Changing a minibinder against a Pseudomonas Arc family protein

An exposed phenylalanine sits near one end of a long helical site on the target, an Arc family DNA-binding protein from Pseudomonas. The starting binder has 63 residues and lays two helices along this site.

Target sequence: MFNIIAPWKTMTDRHILPPYSLRMPADLREKLEASASDGKRSLNAEIVARLEASYEYVPSSRAISLEDGLSELQAIENQRLIIGQMKMAKFQARSALQDELEGAQSSELKAALEAALTATKAELDGLWKQEHELSESYYELRAQLTLNSKAPKDE

Starting binder: NIKILKKMIEQKIKFLKYVAKQMKKAKKKGGDDDDDEIDFYIPEIAELLADIIDLEEILKNLQ

Predicted structure:
Amino acid sequence: MFNIIAPWKTMTDRHILPPYSLRMPADLREKLEASASDGKRSLNAEIVARLEASYEYVPSSRAISLEDGLSELQAIENQRLIIGQMKMAKFQARSALQDELEGAQSSELKAALEAALTATKAELDGLWKQEHELSESYYELRAQLTLNSKAPKDE
Amino acid sequence: NIKILKKMIEQKIKFLKYVAKQMKKAKKKGGDDDDDEIDFYIPEIAELLADIIDLEEILKNLQ
Repeated sequence: MFNIIAPWKTMTDRHILPPYSLRMPADLREKLEASASDGKRSLNAEIVARLEASYEYVPSSRAISLEDGLSELQAIENQRLIIGQMKMAKFQARSALQDELEGAQSSELKAALEAALTATKAELDGLWKQEHELSESYYELRAQLTLNSKAPKDE
Repeated sequence: NIKILKKMIEQKIKFLKYVAKQMKKAKKKGGDDDDDEIDFYIPEIAELLADIIDLEEILKNLQ
């Protein structure tokens, strides 16, 4: 199987590689199709993403001892805790603003409270985005440490 | 190694208890008339529980 890459080689030929035939149990295919639909991507993209993730798993943790890995995990956890506390405070502030808005009598007060609610919602969205980024690193490292702790043969 | 992990689990449990306490306060104050409380607190509690369970698995394997 071959692709020739000339200097403008793909000008009429968009193929990278020929398709590979894969036999798949029906229930696995159904699960992958449901997952792809939820993620708004094709079945092929879903499968490739899952295979790439399994191959790309644990690049940095292979170089890190268990002690260093746990210390790094703790550092990320402390950052996640701070963001979690900030989310709690902002959510409670939003709830208080909503209560005040229900009782507001003047259109000037209502407008000010609505602006504050909009600002608070934007802050919560930002905190969720920050937490998501930290959590990606956290879950990756934790999964690696879990595997390393389970593998007596790999000792 | 184990000391770090135990401290992480303890801190996470402490925060979980705090979040659960805040959810109980919110329910008493507003009753059940605000689905935003459910949509905020329940996922946070579930994530904290899942984290604790996974950390405890690592601890069990390391002794």

Every structure here is computed, and the effect of each change is inferred from the predicted interface rather than measured.

Let's talk about p.Glu37Leu, the first trial. Binder Glu37 rests on target Phe91 and hydrogen-bonds to Ser95. The change is predicted to hurt binding. Leu37 finds no steady partner, and farther along, binder Glu47 loses its bonds to target Arg80 and Tyr139. These polar losses may explain the decline.

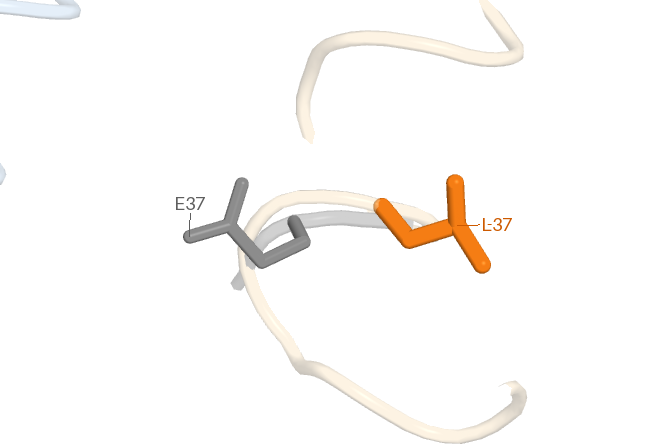
p.Glu37Leu, with the old binder laid onto the new pose and no target residue near enough to draw; close-ups show old side chains in gray, new ones in orange and target residues in blue. These views use one predicted model apiece and draw its polar contacts as dashes; only those that persist from model to model count as bonds in the text.

Trial 2 combines p.Lys12Arg, p.Val19Asn, p.Gln22Arg and p.Asp54Val. Binder Lys12 and Asp54 form salt bridges with target Glu77 and Arg142, respectively. Val19 and Gln22 lie against target Met88, and Gln22 also bonds to Gln92. This variant is predicted to bind far less tightly than the running best. No reliable pose emerges, and no single change can be blamed.

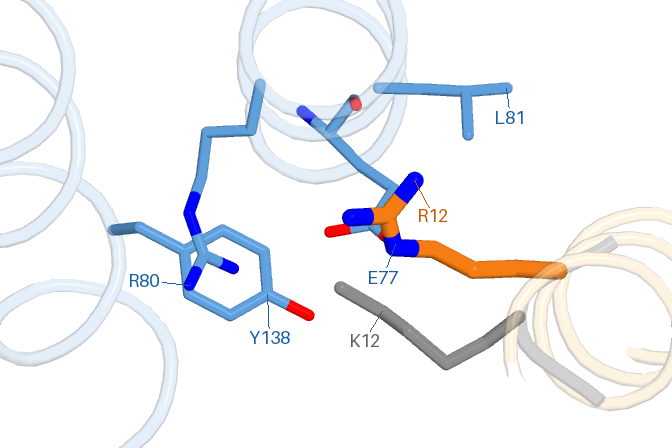
p.Lys12Arg, with the variant laid onto the earlier pose, beside target Glu77, Arg80, Leu81 and Tyr138.

Trial 3 brings p.Asn1Ser, p.Gln22Ala, p.Asp32Pro and p.Glu37Leu. Binder Asn1 touches target Glu67 and Leu70, Gln22 meets Met88 and Gln92, Asp32 has no steady partner, and Glu37 meets Phe91 and Ser95. In silico, the set should raise affinity, and it becomes the running best. Ser1 makes a backbone hydrogen bond to target Glu67, Ala22 only grazes its neighbors, and Pro32 and Leu37 make no lasting contact. Binder Asp36 now lies against target Phe91. Proline may steady the start of the second helix, but no change is isolated as the cause, and Leu37 alone was unfavorable.

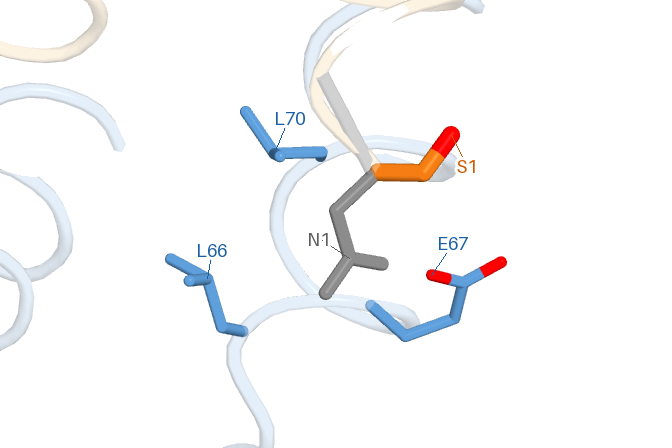
p.Asn1Ser beside target Leu66, Glu67 and Leu70.

Trial 4 is p.Met8Asn. Binder Met8 reaches across target Leu73, Gln74 and Glu77. There is reason to expect that the change makes binding weaker. Asn8 keeps only Gln74, probably because a short polar side chain cannot cover the nonpolar surface that methionine does.

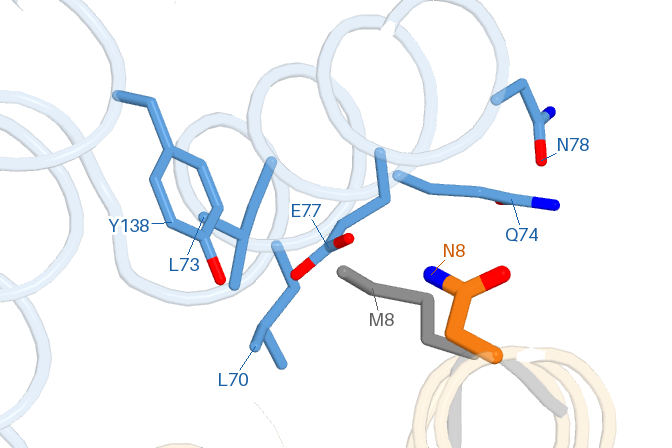
p.Met8Asn beside target Leu70, Leu73, Gln74, Glu77, Asn78 and Tyr138.

Trial 5 is p.Ile58Leu, at a binder residue nestled against target Leu145 and Thr146. It is likely neutral for binding, so the running best stands. Leu58 gives up Thr146 but keeps Leu145, and that hydrophobic contact seems sufficient.

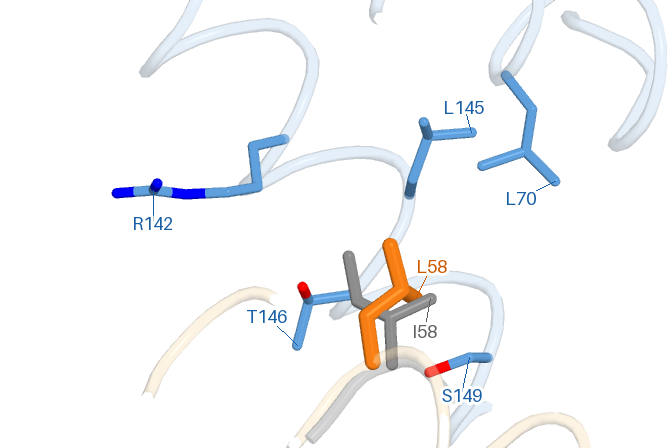
p.Ile58Leu beside target Leu70, Arg142, Leu145, Thr146 and Ser149.

Trial 6, p.Asp54Gly, concerns the binder aspartate paired with target Arg142. Introduce it and what you get is essentially no shift in predicted binding, so Asp54 stays. Gly54 hardly reaches Arg142, but binder Asp51 gains a hydrogen bond to target Tyr139, and Glu57 settles against Thr146. These may offset the lost salt bridge.

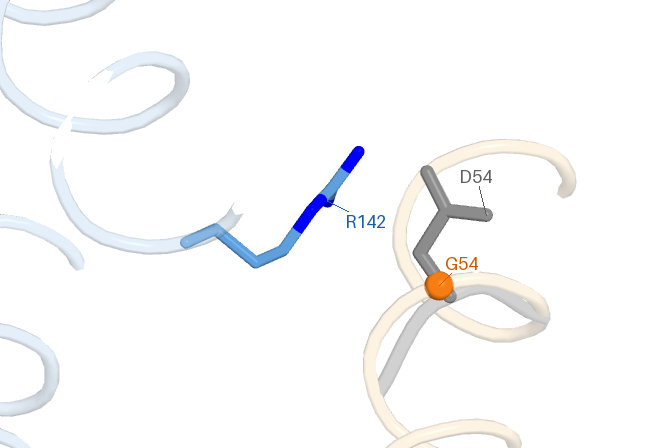
p.Asp54Gly beside target Arg142.

Let's talk about trial 7: p.Tyr18Phe, p.Val19Met, p.Tyr41Lys and p.Glu47Gln. Binder Tyr18, Val19 and Tyr41 surround target Met88, while Glu47 pairs with Arg80 and bonds to Tyr139. The set is predicted to hurt binding badly. The binder cannot be placed with confidence. Losing an aromatic ring at 41 or the charge at 47 could contribute, though neither is tested separately.

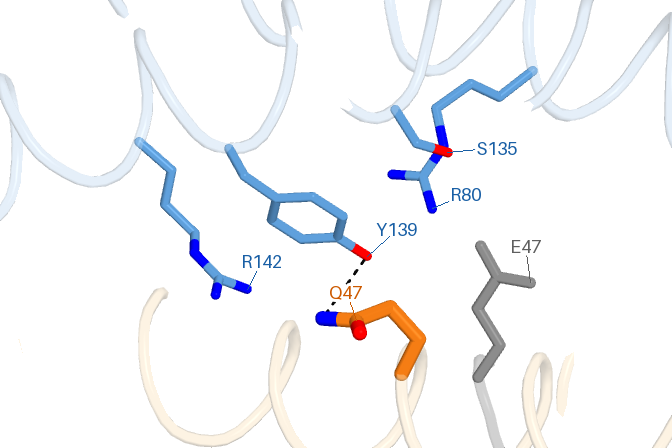
p.Glu47Gln beside target Arg80, Ser135, Tyr139 and Arg142.

Trial 8 is p.Tyr18Lys, where the binder's ring leans on target Met88. Taken alone, this change is predicted to give tighter binding than the running best, and it is carried forward. Lys18 has no steady partner, and binder Phe15 and Val19 also ease off Met88, while Phe40 leaves Trp128. Meanwhile binder Pro32 comes to rest on target Ser95, Gln98 and Asp99. The benefit may come from this reseating rather than from any bond made by lysine.

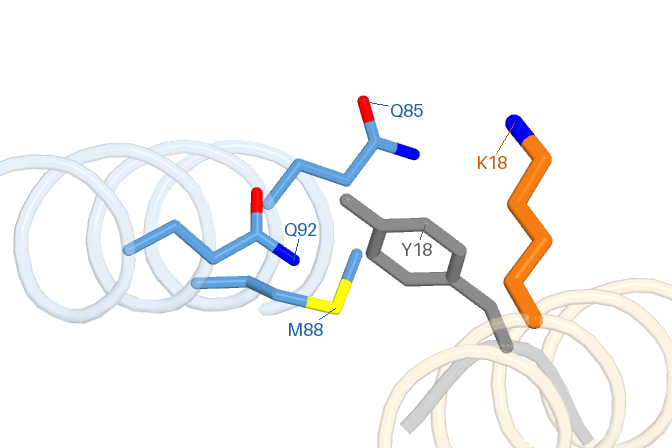
p.Tyr18Lys beside target Gln85, Met88 and Gln92.

Trial 9 is p.Lys7Ser, at a binder residue that only brushes target Gln74. In silico, it should not appreciably alter affinity, and it is not kept. Ser7 brushes the same residue, which suggests a peripheral position.

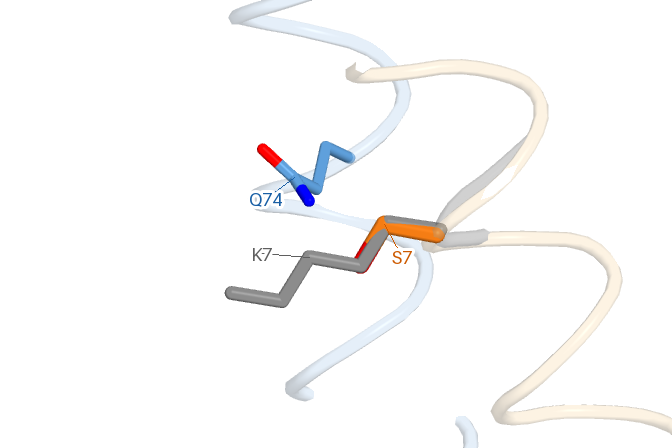
p.Lys7Ser beside target Gln74.

Trial 10 is p.Leu55Ile. Binder Leu55 now lies just within reach of target Leu73, Tyr138 and Arg142. There is reason to expect binding that is neither stronger nor weaker, and Leu55 stays. Ile55 is similarly loose beside Glu77, Tyr138 and Arg142, so branching seems to matter little here.

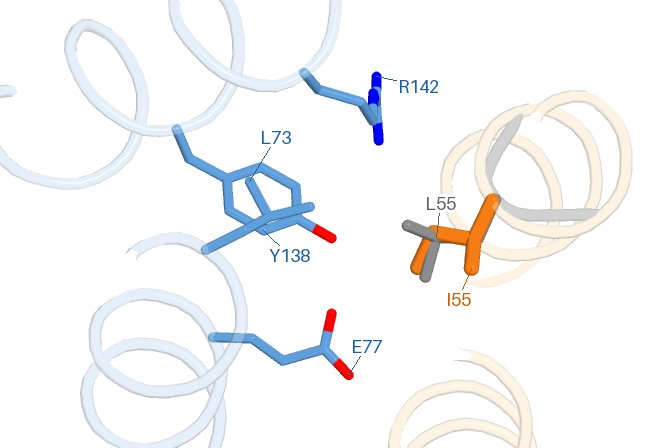
p.Leu55Ile beside target Leu73, Glu77, Tyr138 and Arg142.

Trial 11 is p.Asp36Glu. Binder Asp36 lies on target Phe91, forms a salt bridge with Arg94 and hydrogen-bonds to Ser95. The change is likely detrimental to binding relative to the running best. Glu36 scarcely touches these residues, and binder Pro32 loses its seat. The charge is unchanged, so the extra methylene probably spoils a close fit.

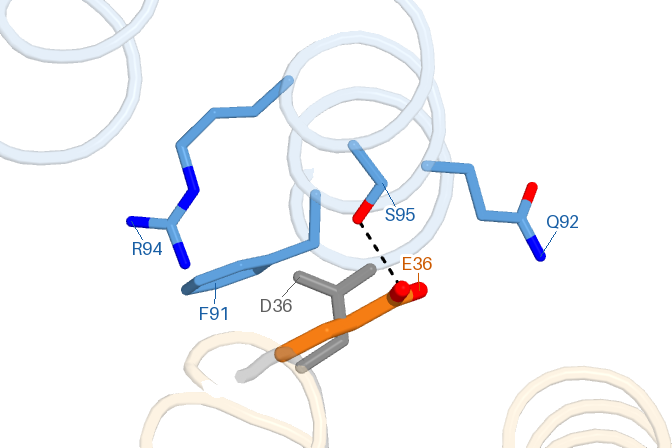
p.Asp36Glu beside target Phe91, Gln92, Arg94 and Ser95.

Trial 12 combines p.Lys12Leu, p.Asp39Tyr, p.Tyr41Gly and p.Glu47Arg. Binder Lys12 pairs with target Glu77, Asp39 meets Phe91 and Arg94, Tyr41 meets Met88 and Gln92, and Glu47 bonds to Arg80 and Tyr139. Introduce these and what you get is a decline in predicted binding. Leu12 touches Glu77 and Leu81 without a salt bridge, while Tyr39, Gly41 and Pro32 lose steady contact. Arg47 pairs with target Glu131 but sits near the like charges of Arg80 and Lys87. Repulsion and lost packing may both contribute.

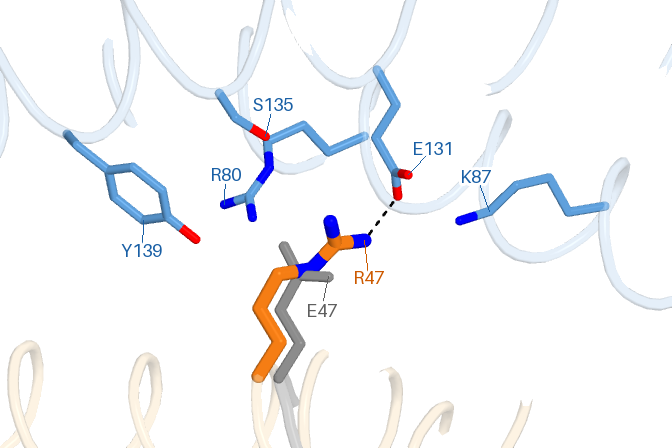
p.Glu47Arg beside target Arg80, Lys87, Glu131, Ser135 and Tyr139.

Let's talk about p.Asp54Gly again in trial 13, now with Lys18 present and binder Asp54 still paired with target Arg142. It is predicted to leave binding about the same and is not kept. Gly54 all but loses Arg142, and binder Lys12 loses its salt bridge to target Glu77. The Asp51 and Glu57 contacts from trial 6 reappear, perhaps compensating.

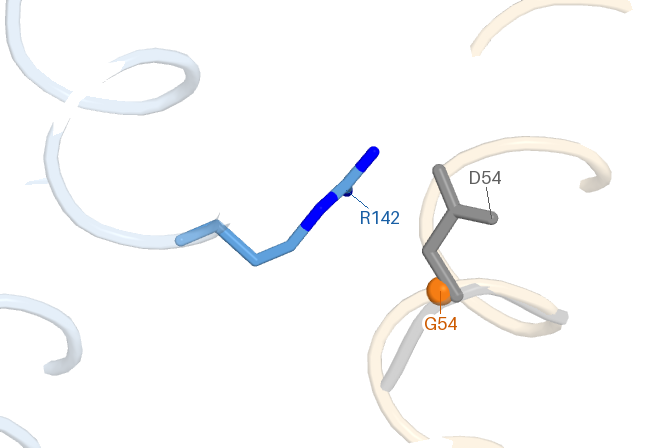
p.Asp54Gly beside target Arg142.

Trial 14 brings p.Ser1Arg, p.Asp39Gly, p.Glu47Ile and p.Asp54Gly. Binder Ser1 skims target Glu67 and Leu70, while Asp39, Glu47 and Asp54 pair with Arg94, Arg80 and Arg142, respectively. The variant is predicted to bind less tightly than the running best. Arg1 now lies against Glu67 and Leu70, but the replaced acids' salt bridges are gone. Since Gly54 alone was neutral, the losses at 39 and 47, or their sum with it, are the likelier cause.

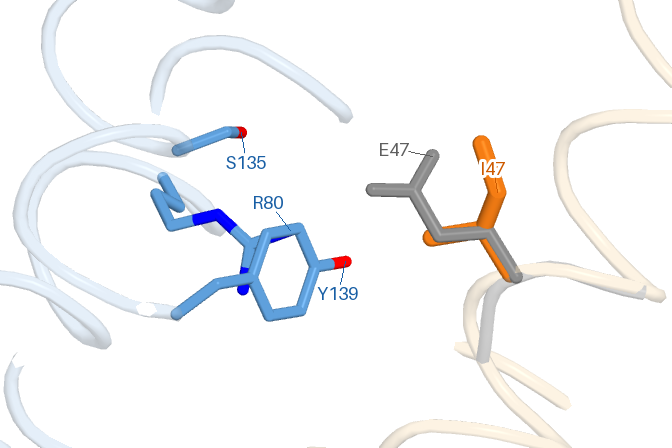
p.Glu47Ile beside target Arg80, Ser135 and Tyr139.

Trial 15 combines p.Lys7Ala, p.Phe15Leu, p.Ala22Tyr and p.Glu57Asp. Binder Lys7 and Ala22 barely reach the target, Phe15 covers target Leu81, Gly84 and Gln85, and Glu57 pairs with Lys150. In silico, the set should lower affinity sharply. No dependable pose results. Leucine may underfill the space above Gly84, or tyrosine may crowd Met88, but these remain guesses.

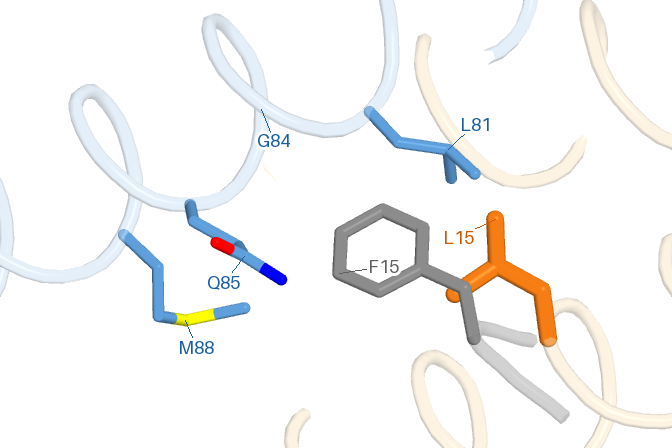
p.Phe15Leu beside target Leu81, Gly84, Gln85 and Met88.

Trial 16 brings p.Ile4Tyr, p.Val19Ile, p.Ala22Asn and p.Glu47Leu. Binder Ile4 sits on target Leu70 and Gln74, Val19 and Ala22 graze Met88, and Glu47 bonds to Arg80 and Tyr139. There is reason to expect that the set makes binding much weaker. The binder's placement is too uncertain to reveal why, though the acid facing Arg80 is again missing.

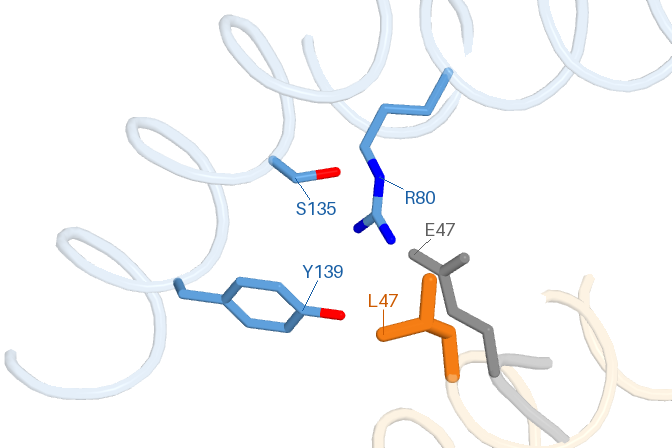
p.Glu47Leu beside target Arg80, Ser135 and Tyr139.

The best design is the one from trial 8, carrying p.Asn1Ser, p.Tyr18Lys, p.Gln22Ala, p.Asp32Pro and p.Glu37Leu. Its modelled interface is confident, and it is predicted to bind far better than the start.

Final binder: SIKILKKMIEQKIKFLKKVAKAMKKAKKKGGPDDDDLIDFYIPEIAELLADIIDLEEILKNLQ

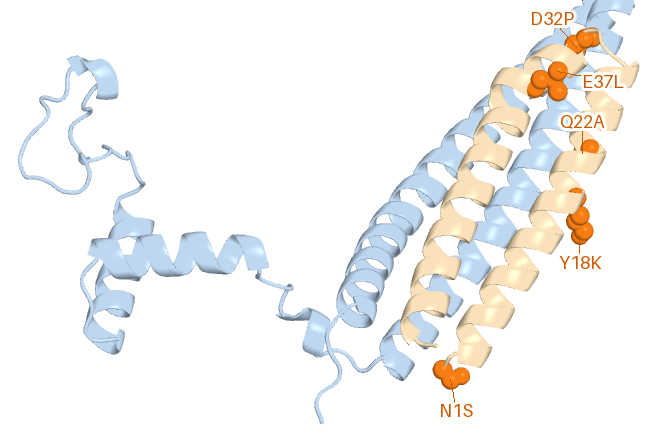
The final complex, with the target pale blue, the binder pale orange and side chains that differ from the start as orange spheres.

The predictions favor a binder that combines hydrophobic packing with acids facing the target's basic residues. Single changes give the clearest guidance: a long nonpolar side chain at binder position 8 against target Leu73, a short acid at 36 beside Phe91, Arg94 and Ser95, and lysine over tyrosine at 18, which accompanies closer seating of Pro32.

Binder Ile4, Phe15, Phe40, Tyr41 and Ile58 supply further packing from target Leu70 through Met88 to Leu145, while Asp39, Glu44, Glu47 and Asp51 meet Arg94, Lys87, Arg80 and Arg142. These roles rest mostly on modelled contacts and grouped changes. Every variant replacing Glu47 fares worse, although each carries other changes. Positions 7, 54, 55 and 58 tolerate the single substitutions tried. The predictions argue against a short polar residue at 8, a longer acid at 36, and removing several of the acids that face the target's arginines at once.